Q: The target is the late competence development protein ComFB from Selenomonas: MPIKNTMEEFVQQNIDAVLRMYPDCCSCEKCKEDIMALALNHLPPKYVSTHKGDLFARIATMDPVDKAFIIQEIAKAIQIVHKMPRH

The starting binder is a nanobody: QVQLVESGGGLVQPGGSLRLSCAASGFDFKNTPMNWVRQPPGKGLEWVSGILWNGGIIVYADSVEGRFTIIRDNDKKMVYLQMTSLKTEDTAVYYCAKDIKFLGGSGELYADHEGQGTQVTVSS

Predicted structure:
Amino acid sequence: MPIKNTMEEFVQQNIDAVLRMYPDCCSCEKCKEDIMALALNHLPPKYVSTHKGDLFARIATMDPVDKAFIIQEIAKAIQIVHKMPRH
Amino acid sequence: QVQLVESGGGLVQPGGSLRLSCAASGFDFKNTPMNWVRQPPGKGLEWVSGILWNGGIIVYADSVEGRFTIIRDNDKKMVYLQMTSLKTEDTAVYYCAKDIKFLGGSGELYADHEGQGTQVTVSS
Repeated sequence: MPIKNTMEEFVQQNIDAVLRMYPDCCSCEKCKEDIMALALNHLPPKYVSTHKGDLFARIATMDPVDKAFIIQEIAKAIQIVHKMPRH
Repeated sequence: QVQLVESGGGLVQPGGSLRLSCAASGFDFKNTPMNWVRQPPGKGLEWVSGILWNGGIIVYADSVEGRFTIIRDNDKKMVYLQMTSLKTEDTAVYYCAKDIKFLGGSGELYADHEGQGTQVTVSS
């Protein structure tokens, strides 16, 4: 399989849940892209190149501390984009 | 200046209860996620629980879920950790922190904590 950063999928899986807790913040696709970029730049990448490696990375993100870390970085990114929207 | 002041620790028997407090100042507390971390004797930091603003999303470590409750009061700029059914393995210095980070692939936890922490000792 092509190399990928599985953290991108993990942020995508959580961004809408975190945005629902910020109802005054813009959730358009451009703002979501900015939020994802900011959050991913503060998260350690999890590159995988095999389906077995992808499975292990997904199991690791079931750990509550990894989920908390991802959620908290998304929340900080939302606050930044909210203060300086590009639309 | 960021300040986090922990209190409420002590010596307790297994099965006992304690409530830890964290007084926060010097930052935008009501828009900041807050965490409890702990350092058992001779070990590195271990994340315990995290909470977004107004309790919207709460997460616990598997080892404490069902026994510990994280609470925040944005008006008073306080975070609490209500601990019940305490075990000897809960013995640690407890810190509150506004940021958590992993350091690379080693699984090391790094927390942005500023306080001295509060000692919890669970011993019969």

Where do they meet?

A: On a mostly helical surface of the target, spanning A17 to Y22 and P64 to Q79, with loop residue P44 nearby. Numbering runs sequentially along each chain and follows no antibody scheme. All structures and binding outcomes here are computed predictions, and none comes from an experiment.

Q: With the starting design as the reference, what do M34D and D99A do together?

A: The variant is predicted to bind more weakly. Binder M34 only grazes target Q72, while binder D99 forms a salt bridge with target K76. The variant has no reliable pose. Losing the bridge could hurt, as could putting a charge at a normally inward-facing position, but the effects can't be separated.

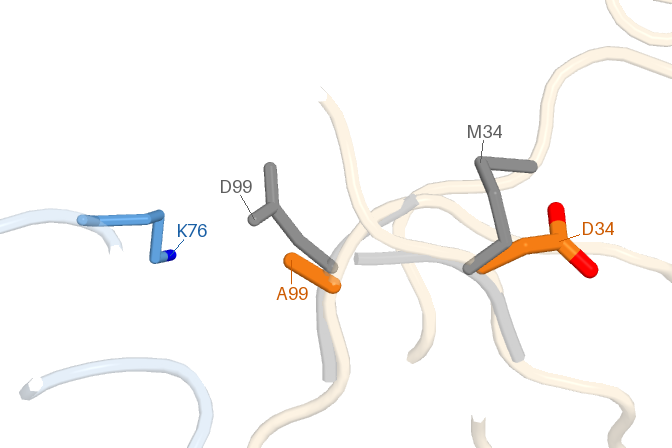
M34D and D99A laid onto the reference pose near target K76, with old side chains gray, new ones orange and target residues blue. Dashes in these pictures mark polar contacts in a single prediction; a bond that most other predictions lack is treated as absent in the text.

Q: What about K101L?

A: The modelled interface deteriorates. Binder K101 rests against target F69. Leucine might seem a natural partner for that ring, but the variant can't be placed with confidence, so the contacts don't explain the loss.

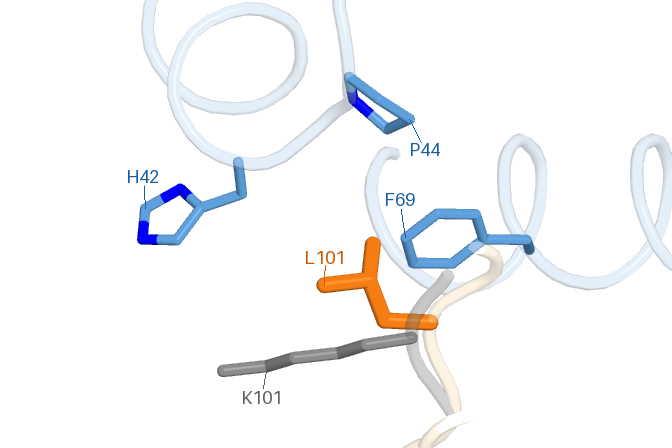
K101L laid onto the reference pose, with target H42, P44 and F69.

Q: And F102R?

A: The modelled interface improves, and this variant becomes the reference. Phenylalanine lies against target V65 and F69, whereas arginine forms salt bridges with target D63 and D66. Elsewhere, binder N31 trades its backbone hydrogen bond to target Q79 for a side-chain bond and packing, and binder P33 reaches target K76. A positive charge suits the acidic patch, though removing the ring or resettling the binder may matter as much.

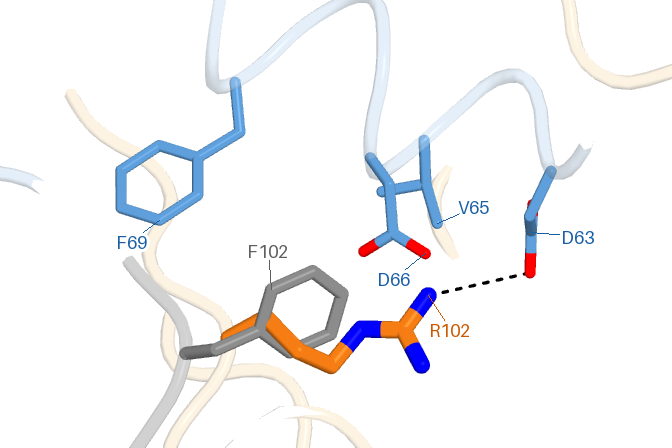
F102R with target D63, V65, D66 and F69.

Q: How does G56P fare?

A: Predicted binding is weaker. Binder G56 hardly contacts target M21, and with proline no dependable pose emerges. Glycine allows backbone shapes that proline forbids, so the loop may need that freedom.

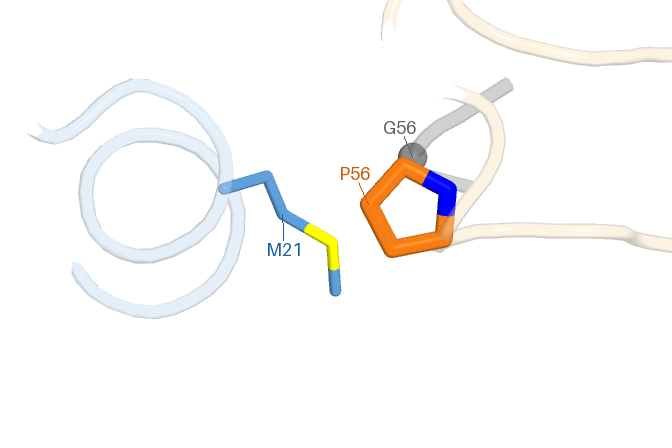
G56P beside target M21.

Q: What happens with L52I and W53Y?

A: The modelled interface holds about level, so the reference stays. Binder L52 contacts target Y22, I71, Q72 and A75, of which isoleucine keeps Y22 and I71. In the reference, binder W53 lies against target Y22, A75, K76 and Q79, while tyrosine meets M21 instead. Hydrogen bonds from binder N31 to target Q79 and from binder N54 to the target M21 backbone also go. The contacts don't explain why this costs so little.

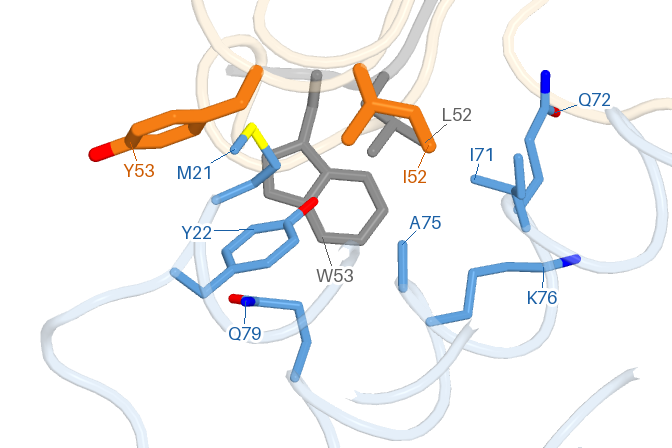
L52I and W53Y with target M21, Y22, I71, Q72, A75, K76 and Q79.

Q: What does I100S do?

A: The variant is predicted to bind far more weakly. Binder I100 only brushes target V65, F69 and Q72, yet serine leaves no trustworthy pose. Such light contacts hardly account for the drop; perhaps isoleucine's hydrophobic bulk supports the binding loop.

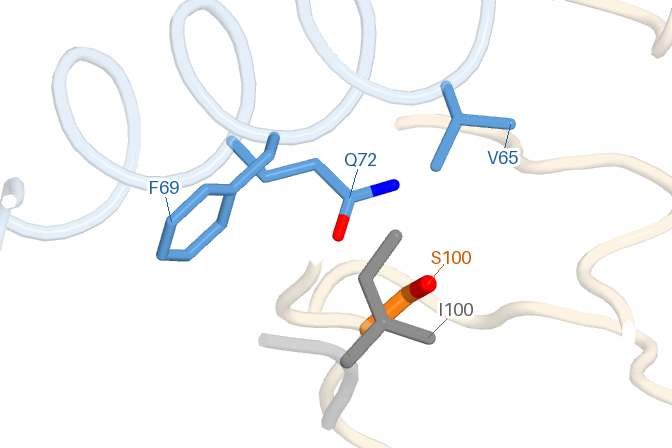
I100S with target V65, F69 and Q72.

Q: And W53F?

A: Predicted binding is about the same, and the substitution isn't kept. The smaller ring still meets target Y22 and Q79 but gives up A75 and K76, suggesting that tryptophan's extra reach adds little.

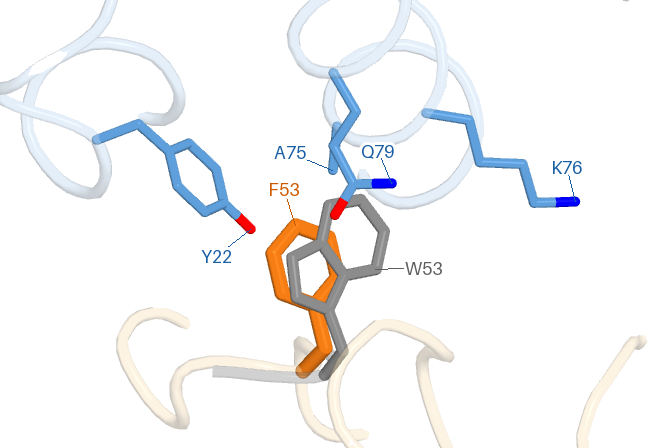
W53F with target Y22, A75, K76 and Q79.

Q: What comes of G56R?

A: The modelled interface deteriorates. Glycine's glancing contact with target M21 gives way to an uncertain pose. Arginine and proline differ greatly, so their shared problem may be the loss of glycine's small size or flexibility.

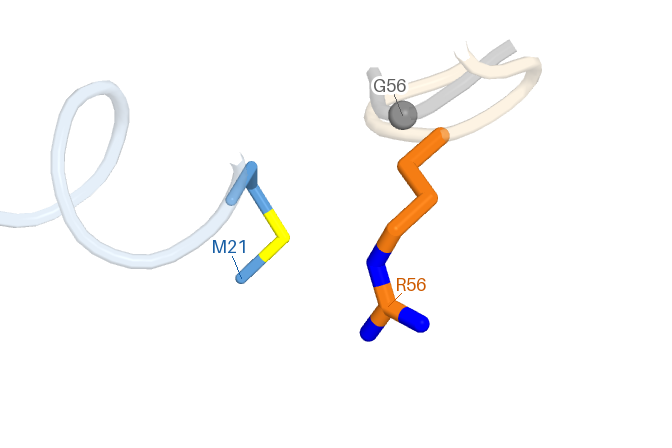
G56R beside target M21.

Q: How about G56V with R102H?

A: This pair is predicted to bind more weakly, with no clear pose. Valine adds a branched side chain near target M21, and mostly neutral histidine is unlikely to reproduce arginine's bridges to target D63 and D66. The earlier substitutions at binder G56 make valine a suspect, but neither change is isolated.

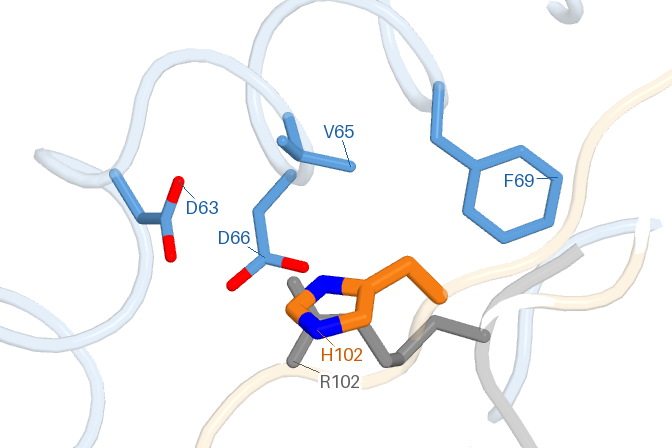
R102H with target D63, V65, D66 and F69.

Q: What does W53L give?

A: Essentially unchanged predicted binding, so the reference stands. Leucine gives up tryptophan's packing on target Y22, A75, K76 and Q79 and just skims M21. Meanwhile, binder L52 gains target M21, and binder N31 switches to backbone hydrogen bonds with target Y22 and Q79. These neighbours may compensate for the missing ring.

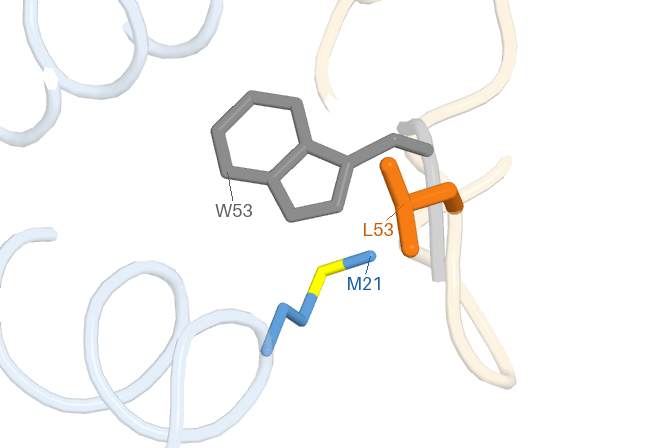
W53L near target M21, with the old binder laid onto the new pose.

Q: And G56D together with L109I?

A: The modelled interface deteriorates. Binder G56 and L109 make only faint contact with target M21 and V65, respectively, and the variant's placement is unresolved. This fits a preference for glycine at 56, although L109I may contribute.

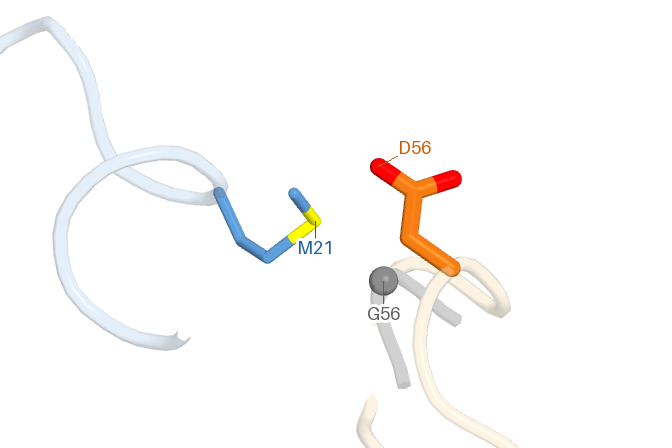
G56D beside target M21.

Q: What is the effect of N35L?

A: The modelled interface deteriorates sharply. Binder N35 hydrogen-bonds to target Q72, which leucine's side chain cannot do, and no convincing pose remains. The cause could be the lost bond or a poor fit of leucine at the base of the binding loops.

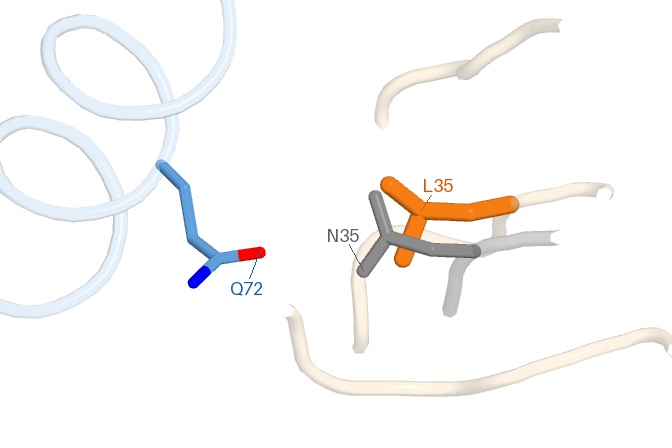
N35L beside target Q72.

Q: How does R102G compare?

A: Predicted binding holds steady, and arginine stays in the reference. The salt bridges to target D63 and D66 vanish, leaving glycine in marginal contact with F69. However, binder I100 now packs against target A68, and the backbone of binder G105 hydrogen-bonds to target D66. The bridges therefore seem replaceable.

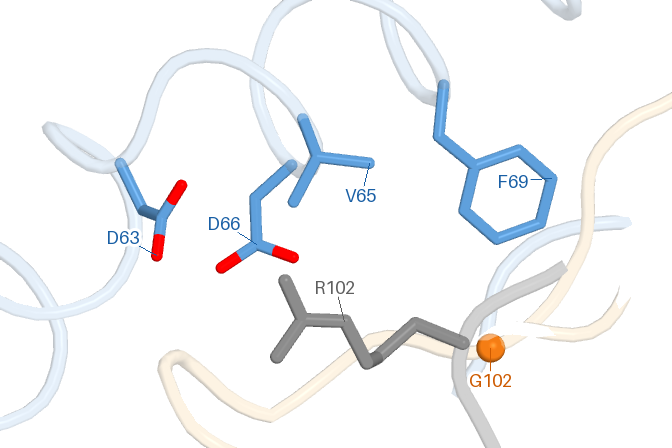
R102G with target D63, V65, D66 and F69.

Q: What about I57T?

A: The variant is predicted to bind more weakly. Binder I57 sits in a hydrophobic patch formed by target V18, M21 and I71. Threonine yields no reliable pose; being smaller and polar, it probably covers that patch poorly.

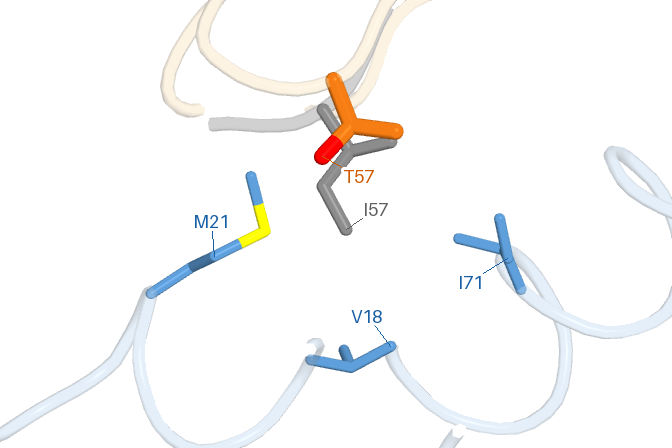
I57T with target V18, M21 and I71.

Q: And P33F?

A: It is predicted to bind more tightly and becomes the reference, carrying F102R along. Proline contacts target Q72 and K76, while phenylalanine spreads over A68, I71 and Q72, plausibly covering more nonpolar helix surface. Binder N31 now uses its backbone to bond with target Y22 and Q79. Binder L52 loses target I71, and binder N35 loses its bond to target Q72, so that bond alone may not explain N35L.

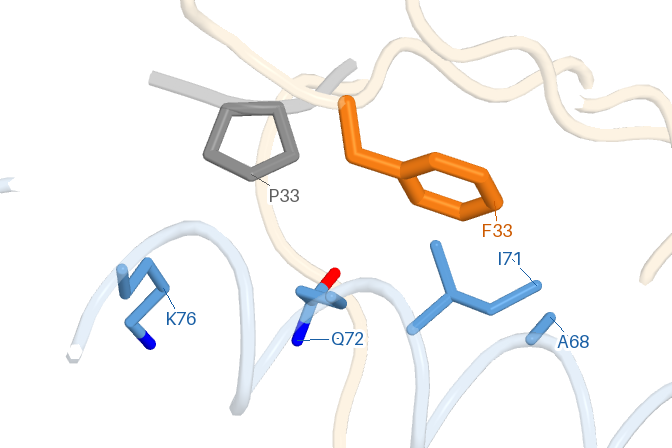
P33F with target A68, I71, Q72 and K76.

Q: What do W53A and R102L do together?

A: The modelled interface improves, and both are kept. In the current reference, binder W53 packs against target M21 and hydrogen-bonds to its backbone; alanine makes no lasting contact. Binder R102 bridges to target D66 and touches F69, whereas leucine lies across V65, D66 and F69. Binder I100 gains target A68, and binder L109 loses target F69. Leucine may suit the nonpolar side of this patch, but neither substitution can take the credit alone.

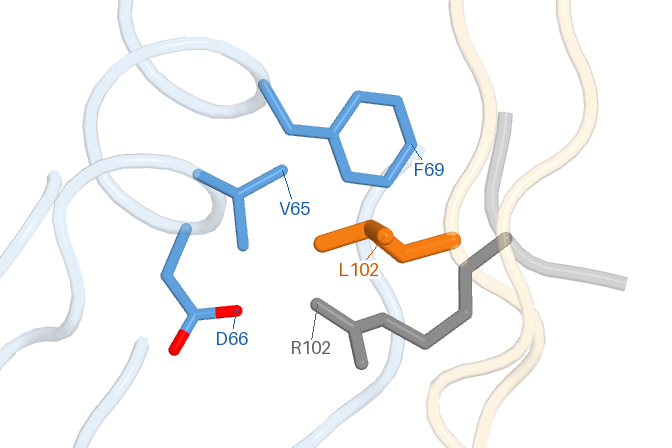
R102L with target V65, D66 and F69.

Q: Which design ranks highest overall?

A: The one carrying P33F, W53A and F102L relative to the start. It is predicted to bind far more tightly than the starting design, with a confidently modelled interface.

Its sequence is: QVQLVESGGGLVQPGGSLRLSCAASGFDFKNTFMNWVRQPPGKGLEWVSGILANGGIIVYADSVEGRFTIIRDNDKKMVYLQMTSLKTEDTAVYYCAKDIKLLGGSGELYADHEGQGTQVTVSS

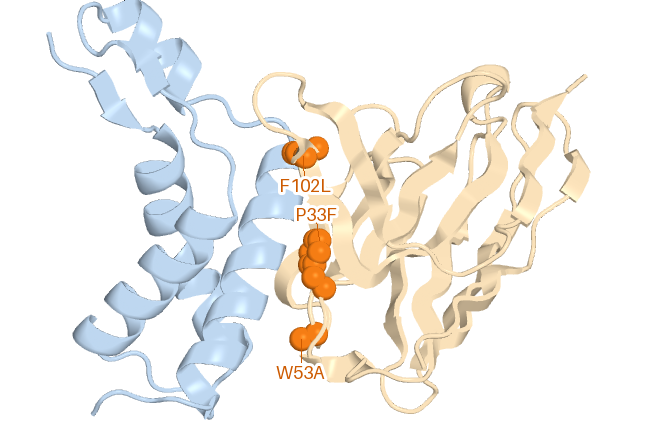
The whole final complex, with the target pale blue, the binder pale orange and the side chains from P33F, W53A and F102L as orange spheres.

Q: What does this target want from a binder?

A: The predictions favor hydrophobic coverage of its helices. That means an aromatic ring at binder position 33 over target A68, I71 and Q72, binder I57 against target A17, V18, M21 and I71, and binder I100 against target A68 and F69. Binder L52 covers target M21, Y22 and A75, while binder W47, V59 and D62, all left unvaried, gather around target P64.

Polar contacts complete the modelled site. The backbone of binder N31 bonds to target Y22 and Q79, and binder D99 engages target Q72 and K76, despite the like charge of nearby E73.

Binder position 53 needs no large ring. Position 102 accepts arginine or glycine, and the best design pairs leucine there with alanine at 53. The predictions favor keeping binder N35, G56 and K101, and avoiding small polar side chains at 57 and 100 as well as the combination of M34D and D99A.